A binder at this site on a cupin domain-containing protein from the Terrabacteria group faces a mixed chemical problem. Along two strands and their neighbouring loops, nonpolar side chains lie among glutamates, aspartates and arginines, so covering the greasy parts means also accommodating charges and backbone groups that would otherwise be in water.

The target sequence: MKIDFDAIPEERLEHFKDGEGCLVAKRYIDDSVTILNGYLEKGSSIGMHGHIGSTETVYVFKGVGKMICDGVEEPMTAGSVSYCPEGHTHSLVNTGDEPLYFMGVVPKVNGN

The starting binder, a nanobody: EVQLVESGGGLVQAGGSLRLSCVASGITFSKYGLAWYRQPPGNERDWVATIWDGGTEYADSVKGRFTVSRDNAKNTLYLQMNSLEPEDTATYYCWDYYHRIWGQGTLVTVSS

The predicted pose of the binder on its target:
């Protein structure tokens, strides 16, 4: 099924996951997955958090940032993909002067 | 046909409380993310709060004052609004992330 993000209302998620500044996002949420399309404003971050019962894949479209993965920093630019397995932690940080645009996909995983 | 109907709005003095309800027909809430948005007079529709299996999230402007909850047996989403302020004056809408539908809205007016 196609997700039409133009039809999804915008959310301002300030200090998301105890991060800095603002995440501006459109989210599709059901009982199996969250799919987020949005951007981090200049000086903003998604705070450090872990995934239990889920994973996360982040694809950066535009901007300059970093992903901090279990305390290790990795640069994120257009075309970069970061994967956070279950049981691990990460934080996405906008390090540039422009908004950092990305998509996040957070599927639930079975505890089998 | 799928329909969301908000109720519980009205005129309240600053410092007061209201409880909003959003009742769904033609769908079942228990599987999906749900949200409250509000539209102040003459302004854009702003995100207020979201609830799903992963928990709850709030806009900074309402944290500690508003509580989102749901009752799956009654197919109803709630917003408990405490310590109301004049800037909380708005039409309040519920949003279903999966079906991507709005309710018709309920007006809340907070007088000083």
């Amino acid at each position: 099924m196609k997700i039409d993000f133009d039809a999804i209302p915008e959310e301002r998620l300030e200090h998301f996951k105890d991060g800095e500044g603002c995440l501006v996002a459109k989210r599709y949420i059901d009982d199996s997955v969250t799919i987020l399309n949005g951007y981090l404003e200049k000086g903003s971050s998604i705070g450090m958090h872990g995934h239990i019962g889920s994973t996360e894949t982040v694809y950066v479209f535009k901007g300059v940032g970093k992903m901090i993965c279990d305390g290790v920093e990795e640069p994120m630019t257009a075309g970069s993909v970061s994967y956070c397995p279950e049981g691990h932690t990460h934080s996405l940080v906008n390090t540039g002067d422009e908004p950092l645009y990305f998509m996040g996909v957070v599927p639930k995983v079975n505890g089998n | 046909e799928v329909q969301l109907v908000e109720s519980g709005g009205g005129l309240v003095q600053a410092g007061g409380s209201l409880r909003l309800s959003c009742v769904a027909s033609g769908i079942t809430f228990s599987k999906y993310g749900l949200a409250w948005y509000r539209q102040p007079p003459g302004n854009e529709r702003d995100w207020v709060a979201t609830i799903w299996d992963g928990g709850t999230e709030y806009a900074d402007s309402v944290k500690g004052r508003f509580t989102v909850s749901r009752d799956n047996a009654k197919n109803t989403l709630y917003l408990q609004m405490n310590s109301l302020e004049p800037e909380d004056t708005a039409t309040y809408y519920c949003w279903d992330y999966y079906h991507r539908i709005w309710g018709q809205g309920t007006l809340v007016t907070v007088s000083s």

Residues are numbered sequentially along each chain, with no antibody numbering scheme. Every structure and every effect on binding here is a computational judgement of the interface, not a measurement. Each variant is built on the best design so far, the current lead, and compared with it.

## Variant 1: position 100

The swap is R to L at position 100, in CDR3, where the arginine rests against the target's I8. The consequence is a large improvement in predicted binding, and this becomes the current lead.

Leucine meets the same isoleucine, probably a better match because it brings no charge to a nonpolar contact. Elsewhere, the binder's Y97 gains a backbone hydrogen bond with target I29, its Y37 moves a hydrogen bond from the backbone of target P9 to E11, and its T50 loses its bond to that glutamate.

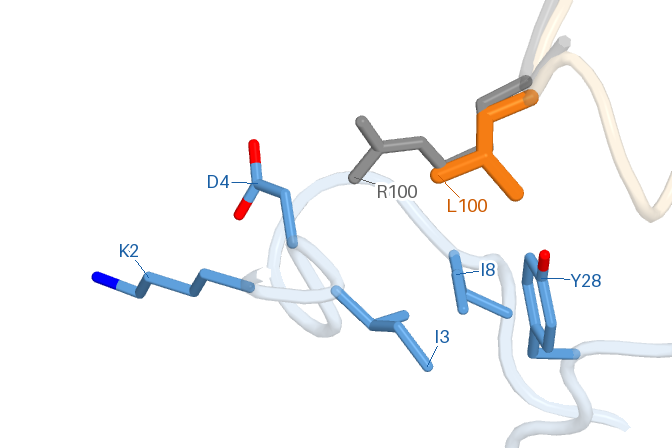
R to L at position 100 near target I3, I8 and Y28, with the old side chain gray, the new one orange and target residues blue. Dashes in these pictures mark polar contacts in a single prediction; the description keeps to bonds found in a majority of the models.

## Variant 2: position 50

In CDR2 the swap is T to A at position 50, where threonine only grazes target E11 and R27. With alanine, the modelled binder appears to bind much less tightly, so threonine stays.

Alanine just brushes R27, and hydrogen bonds disappear from binder S30 to target D31, binder G33 to target I29, and binder Y37 to target E11. Threonine may help seat the surrounding interface despite its slight direct contact.

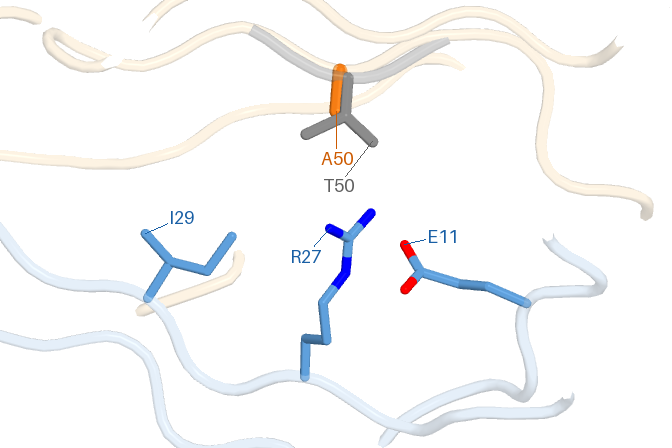
T to A at position 50, with target E11, R27 and I29.

## Variant 3: positions 33 and 98

This variant combines G to L at position 33, in CDR1, with Y to T at position 98, in CDR3. The glycine bonds backbone to backbone with target I29, and the tyrosine lies against target Y28 and D30. As a result of the pair, predicted affinity decreases sharply, and neither is kept.

The binder can no longer be placed reliably. Leucine may crowd the backbone pairing, but the two effects cannot be separated.

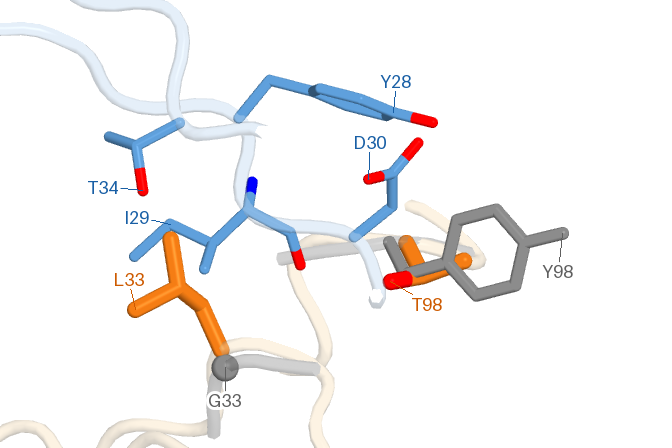
G to L at position 33 and Y to T at position 98, laid onto the earlier design's pose, with target Y28, I29, D30 and T34.

## Variant 4: position 30

The swap is S to R at position 30, in CDR1, where serine hydrogen-bonds to target D31. As for the consequences, predicted binding holds, and the current lead is unchanged.

Arginine leans on D31 and forms a salt bridge with it. The cost of ordering and partly dehydrating a long side chain may cancel the attraction.

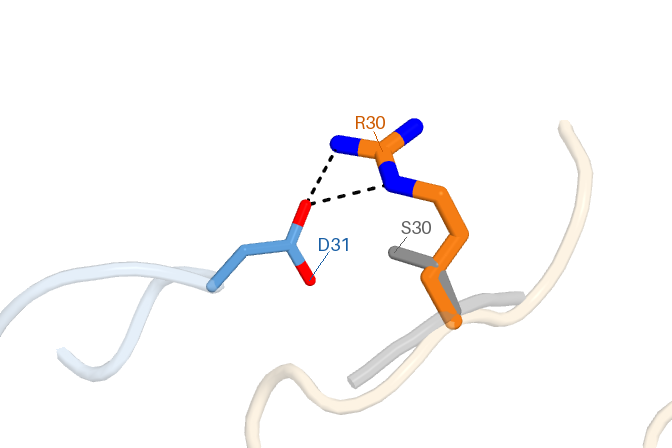
S to R at position 30, beside target D31.

## Variant 5: position 97

In CDR3 the swap is Y to V at position 97. The tyrosine hydrogen-bonds to target E11, lies across E11, R27 and I29, and pairs its backbone with that of I29. With valine, the binder is predicted to bind far less tightly, and the swap is dropped.

No dependable bound structure emerges. A short, branched, nonpolar side chain presumably can neither span these residues nor offer E11 a polar partner.

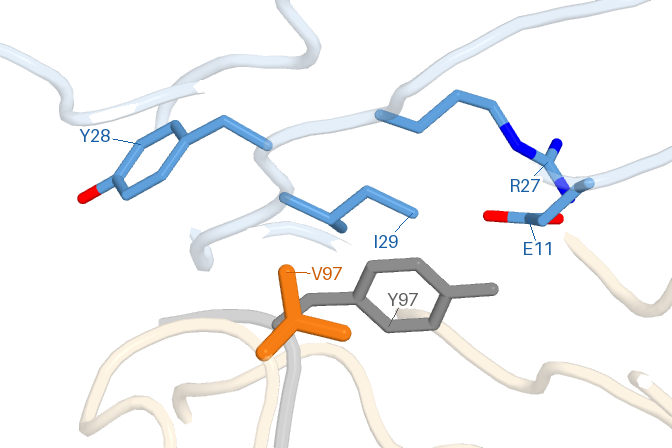
Y to V at position 97, with target E11, R27, Y28 and I29.

## Variant 6: positions 52 and 97

Here W to Y at position 52, in CDR2, accompanies Y to K at position 97. The tryptophan touches target I29, while the outgoing tyrosine spans target E11, R27 and I29. As a result of these swaps, computed affinity increases, and both enter the current lead.

Binder Y52 still covers I29. Binder K97 keeps the I29 contacts, forms a salt bridge with E11 and hydrogen-bonds to the backbone of R27, though close to that arginine's positive charge. The binder's T50 regains its bond to E11, while its Y37 leaves E11 for the backbone of target P9 and E10. The binder's K31 loses its close contact with target D31, and its D60 a hydrogen bond to target H15. The salt bridge is an attractive explanation, but position 52 may share the credit.

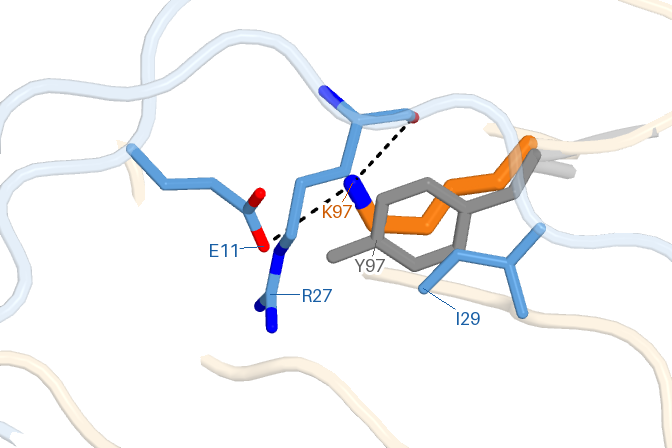
Y to K at position 97, with target E11, R27 and I29.

## Variant 7: position 33

The swap is G to I at position 33, whose backbone pairs with target I29. This time the position is tested alone: predicted binding worsens greatly, and glycine stays.

The complex has no trustworthy arrangement. Backbone pairing brings the chains close, probably too close for a branched side chain here.

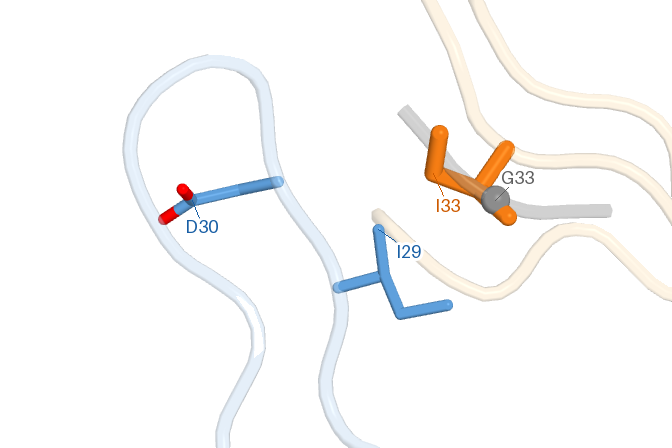
G to I at position 33, with target I29 and D30.

## Variant 8: positions 32 and 100

Y to D at position 32, in CDR1, comes with L to A at position 100. The tyrosine rests on target D30 and makes a backbone hydrogen bond to target D31; the leucine covers target I8. With both swaps, the binder appears in the model to bind much less tightly, and neither is retained.

Binder D32 touches target I29 instead, alanine finds no stable partner, and CDR1 loses hydrogen bonds to target D31 and I29. An acid near the target's aspartates and the lost nonpolar contact could both contribute.

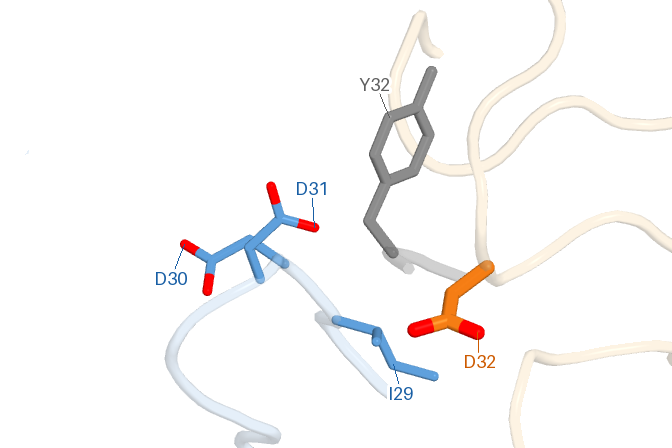
Y to D at position 32, with target I29, D30 and D31.

## Variant 9: position 57

In CDR2 the swap is E to Y at position 57. The glutamate forms a salt bridge with target R27 and touches L13, while sitting near the like charge of target E11. As a result of the swap, predicted affinity falls steeply, so glutamate remains.

The binder's placement becomes uncertain. Pairing with R27 probably outweighs any repulsion from E11, although the ring may also simply be too bulky.

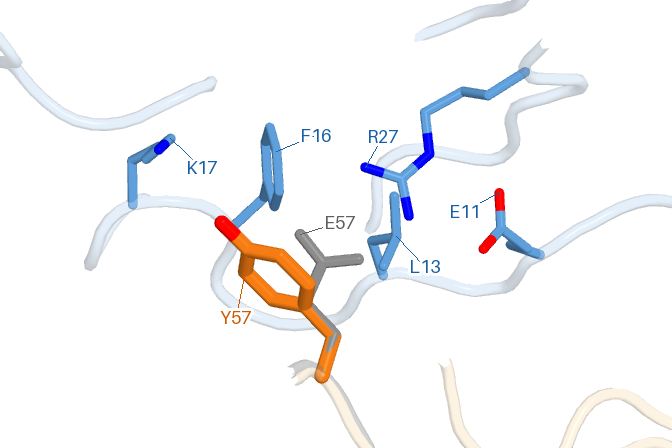
E to Y at position 57, laid onto the earlier design's pose, with target E11, L13, F16 and R27.

## Variant 10: position 32

The swap is Y to L at position 32, replacing the ring that lies on target D30, next to D31. The computed consequence is that binding worsens greatly, and the current lead stands.

Leucine only skims target I29, D30 and D31, and the binder's S30, K31 and G33 lose their hydrogen bonds to that stretch. Aspartate at this position came with the same losses, suggesting that the missing ring unsettles CDR1 whatever the replacement's charge.

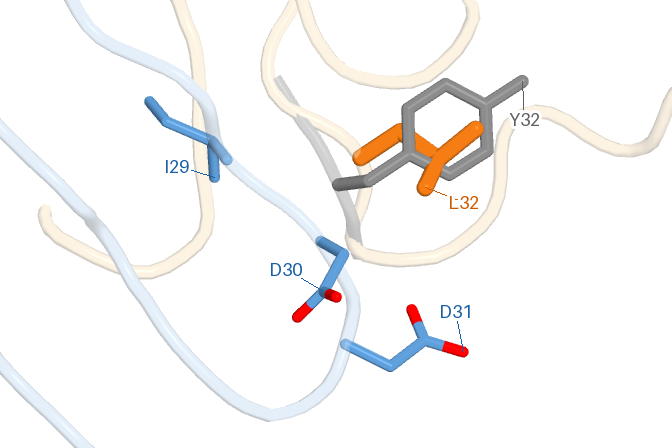
Y to L at position 32, with target I29, D30 and D31.

## Variant 11: position 32

Y to F at position 32 removes the hydroxyl from the residue facing target D30 and D31. With phenylalanine, the binder is expected to bind about as tightly, and the current lead keeps tyrosine.

Both the D30 contact and the backbone bond to D31 survive, and binder D53 settles against target K108. The ring seems to do the work, with the hydroxyl dispensable.

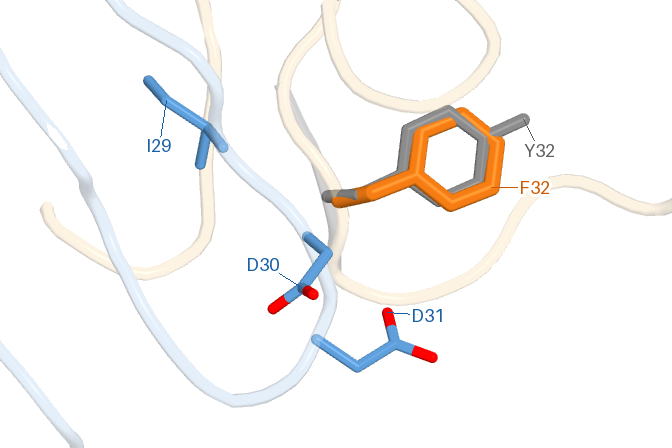
Y to F at position 32, with target I29, D30 and D31.

## Variant 12: position 97

The swap is K to R at position 97, where lysine pairs with target E11 and bonds to the backbone of target R27 and I29. As a result, modelled affinity decreases sharply, and lysine stays.

Arginine keeps the salt bridge and the R27 bond but loses backbone pairing with I29. The hydrogen bonds from CDR1 to target D31 also break, although binder Y32 makes a new one and gains contact with I29 and D31. The broader charged head probably nudges the chains out of register, so charge alone is insufficient.

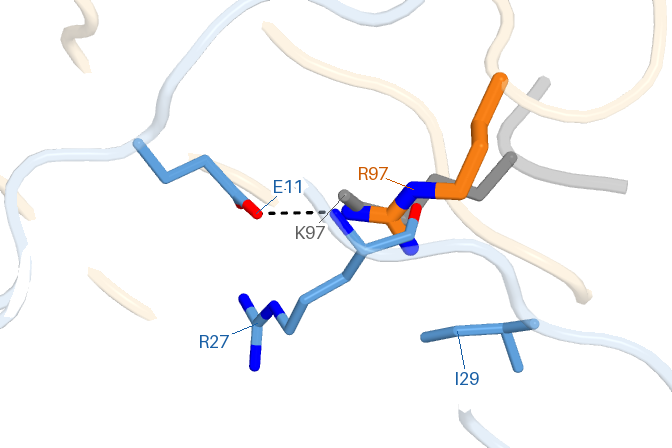
K to R at position 97, with target E11, R27 and I29.

## Variant 13: positions 52 and 97

Y to F at position 52 is paired with K to G at position 97. Both old residues touch target I29, and the lysine also engages target E11 and R27. It is their joint effect that is computed: binding worsens greatly, and both are discarded.

Phenylalanine still covers I29, but glycine merely brushes target Y28, and binder S30 and Y32 lose bonds to target D31. Losing lysine is the likelier cause, though this variant does not isolate it.

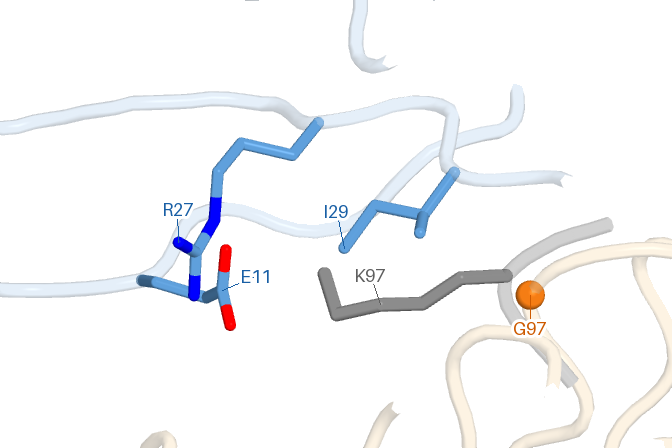
K to G at position 97, with target E11, R27 and I29.

## Variant 14: position 33

G to A at position 33 adds a methyl group where the binder's backbone meets that of target I29. With alanine, the binder is predicted to bind far less tightly, so glycine is retained.

Alanine touches I29, but the backbone bond is gone, as are the bonds from binder S30, K31 and Y32 to target D31. New contacts from binder K31 and K97 to target D31 and R27 do not compensate. Even a methyl seems to wedge the chains apart, consistent with the leucine and isoleucine variants.

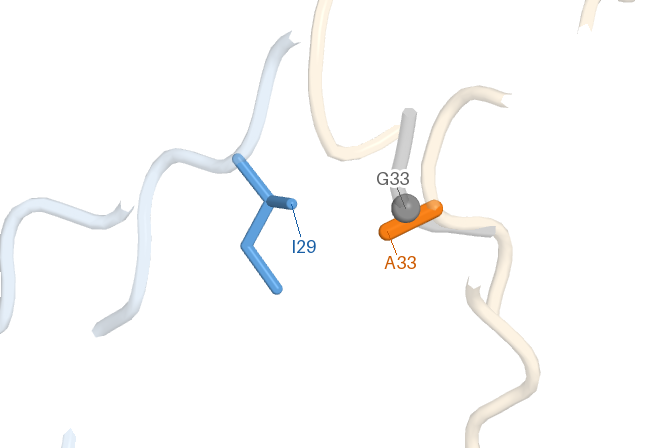
G to A at position 33, beside target I29.

## Variant 15: positions 30 and 98

S to D at position 30 comes with Y to D at position 98. The serine bonds to target D31, and the tyrosine lies on target Y28 and D30. After these swaps, predicted affinity holds, and neither is carried forward.

The aspartate at binder position 30 touches target D31. The one at 98 touches target D30 and hydrogen-bonds to target Y28. Both sit near like charges, so perhaps water screens the repulsion, or the two swaps offset each other.

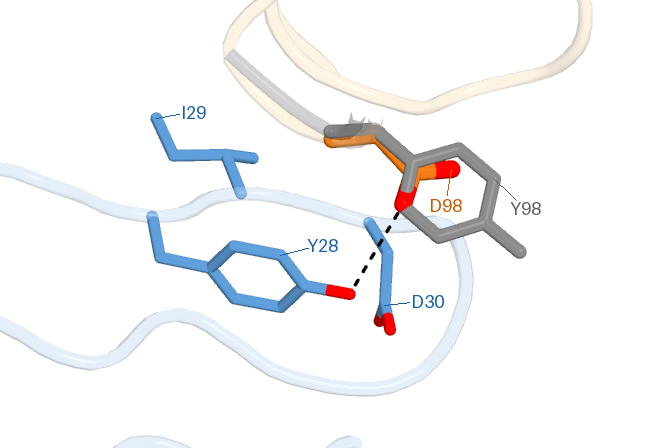
Y to D at position 98, with target Y28, I29 and D30.

## Variant 16: position 98

The swap is Y to R at position 98, again replacing the ring against target Y28 and D30. Its predicted consequence is that binding improves, and arginine joins the current lead.

Arginine lies along the same residues, while binder D53 gains contact with target K108. A positive charge may suit this acidic neighbourhood, but arginine forms no salt bridge and aspartate was tolerated in a paired swap, so the contacts do not fully explain the gain.

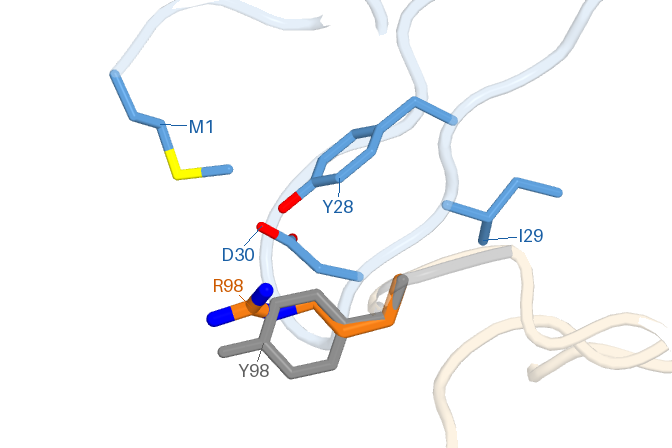
Y to R at position 98, with target M1, Y28, I29 and D30.

## Variant 17: position 100

The swap is L to N at position 100, where leucine sits against target I8. With asparagine, the modelled binder appears to bind much less tightly, and leucine stays.

No bound orientation can be assigned with confidence. Asparagine is near leucine in size but polar, which, together with the original arginine, suggests that this spot favors hydrocarbon.

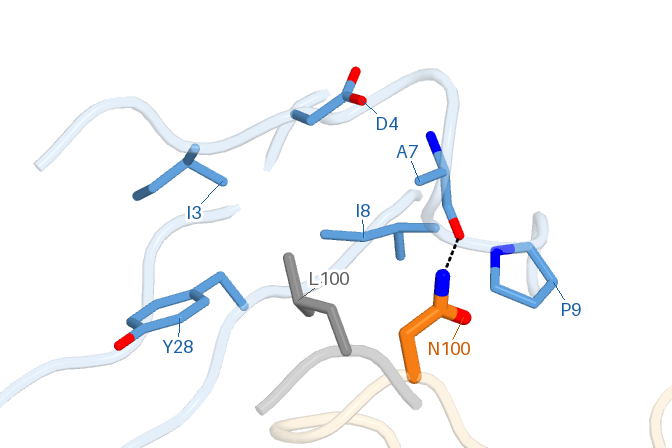
L to N at position 100, with target I3, I8, P9 and Y28.

## Variant 18: position 30

S to N at position 30 changes the side chain that hydrogen-bonds to target D31. The resulting affinity is predicted to hold, and the current lead keeps serine.

Asparagine bonds to D31 too, although binder K31 loses its backbone bond there and binder D53 eases away from target K108. Position 30 seems to accept quite different polar side chains.

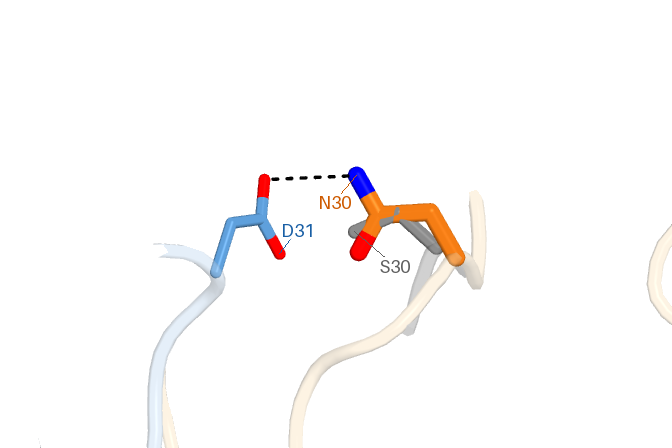
S to N at position 30, beside target D31.

## Variant 19: position 32

Y to W at position 32 enlarges the ring that rests on target D30, beside D31. In the calculation, binding holds, and the current lead is unchanged.

Tryptophan preserves the D30 contact and the backbone bond to D31. Since tyrosine, phenylalanine and tryptophan fare alike and leucine does not, a flat aromatic face is probably what matters.

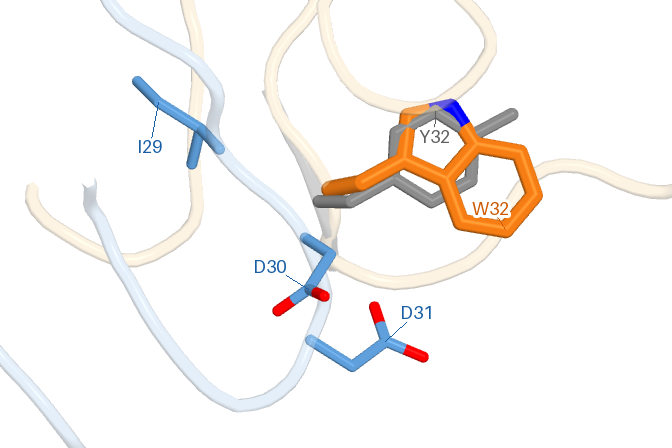
Y to W at position 32, with target I29, D30 and D31.

## What the target wants

The best design carries W to Y at position 52, Y to K at position 97, Y to R at position 98 and R to L at position 100. Its interface is confidently modelled, and it is predicted to bind far better than the start.

Its sequence: EVQLVESGGGLVQAGGSLRLSCVASGITFSKYGLAWYRQPPGNERDWVATIYDGGTEYADSVKGRFTVSRDNAKNTLYLQMNSLEPEDTATYYCWDKRHLIWGQGTLVTVSS

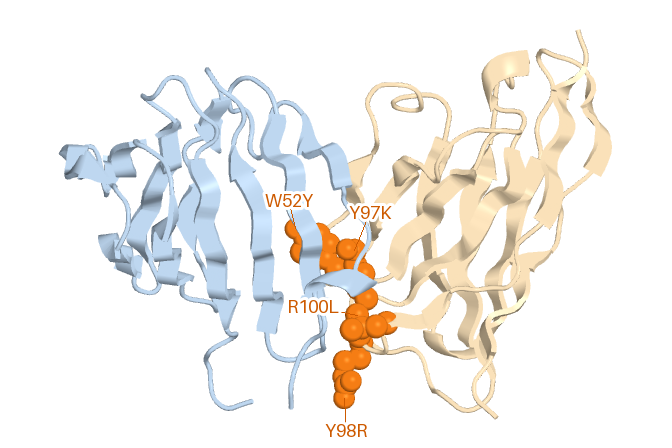
The whole final complex, with the target pale blue, the binder pale orange and side chains that differ from the start as orange spheres.

The predictions favor a binder whose CDR1 lies snugly along target I29 to D31, with glycine at position 33 and an aromatic ring at 32. Around the target's E11 and R27, they favor lysine at binder position 97, introduced together with tyrosine at 52, plus threonine at 50 and glutamate at 57. Target I8 is best met by leucine at 100. Arginine is preferred at 98, while position 30 tolerates varied polar residues. The binder's Y37, W47, W95 and W102 cover the target from I8 to L13, and its D53 pairs with target K108, but their importance is untested.

The predictions argue against any side chain at binder position 33, a nonaromatic residue at 32, a polar one at 100, alanine at 50, tyrosine at 57, and either a short residue or arginine at 97. Above all, they disfavor swaps that break backbone pairing with target I29, even when the swap looks conservative.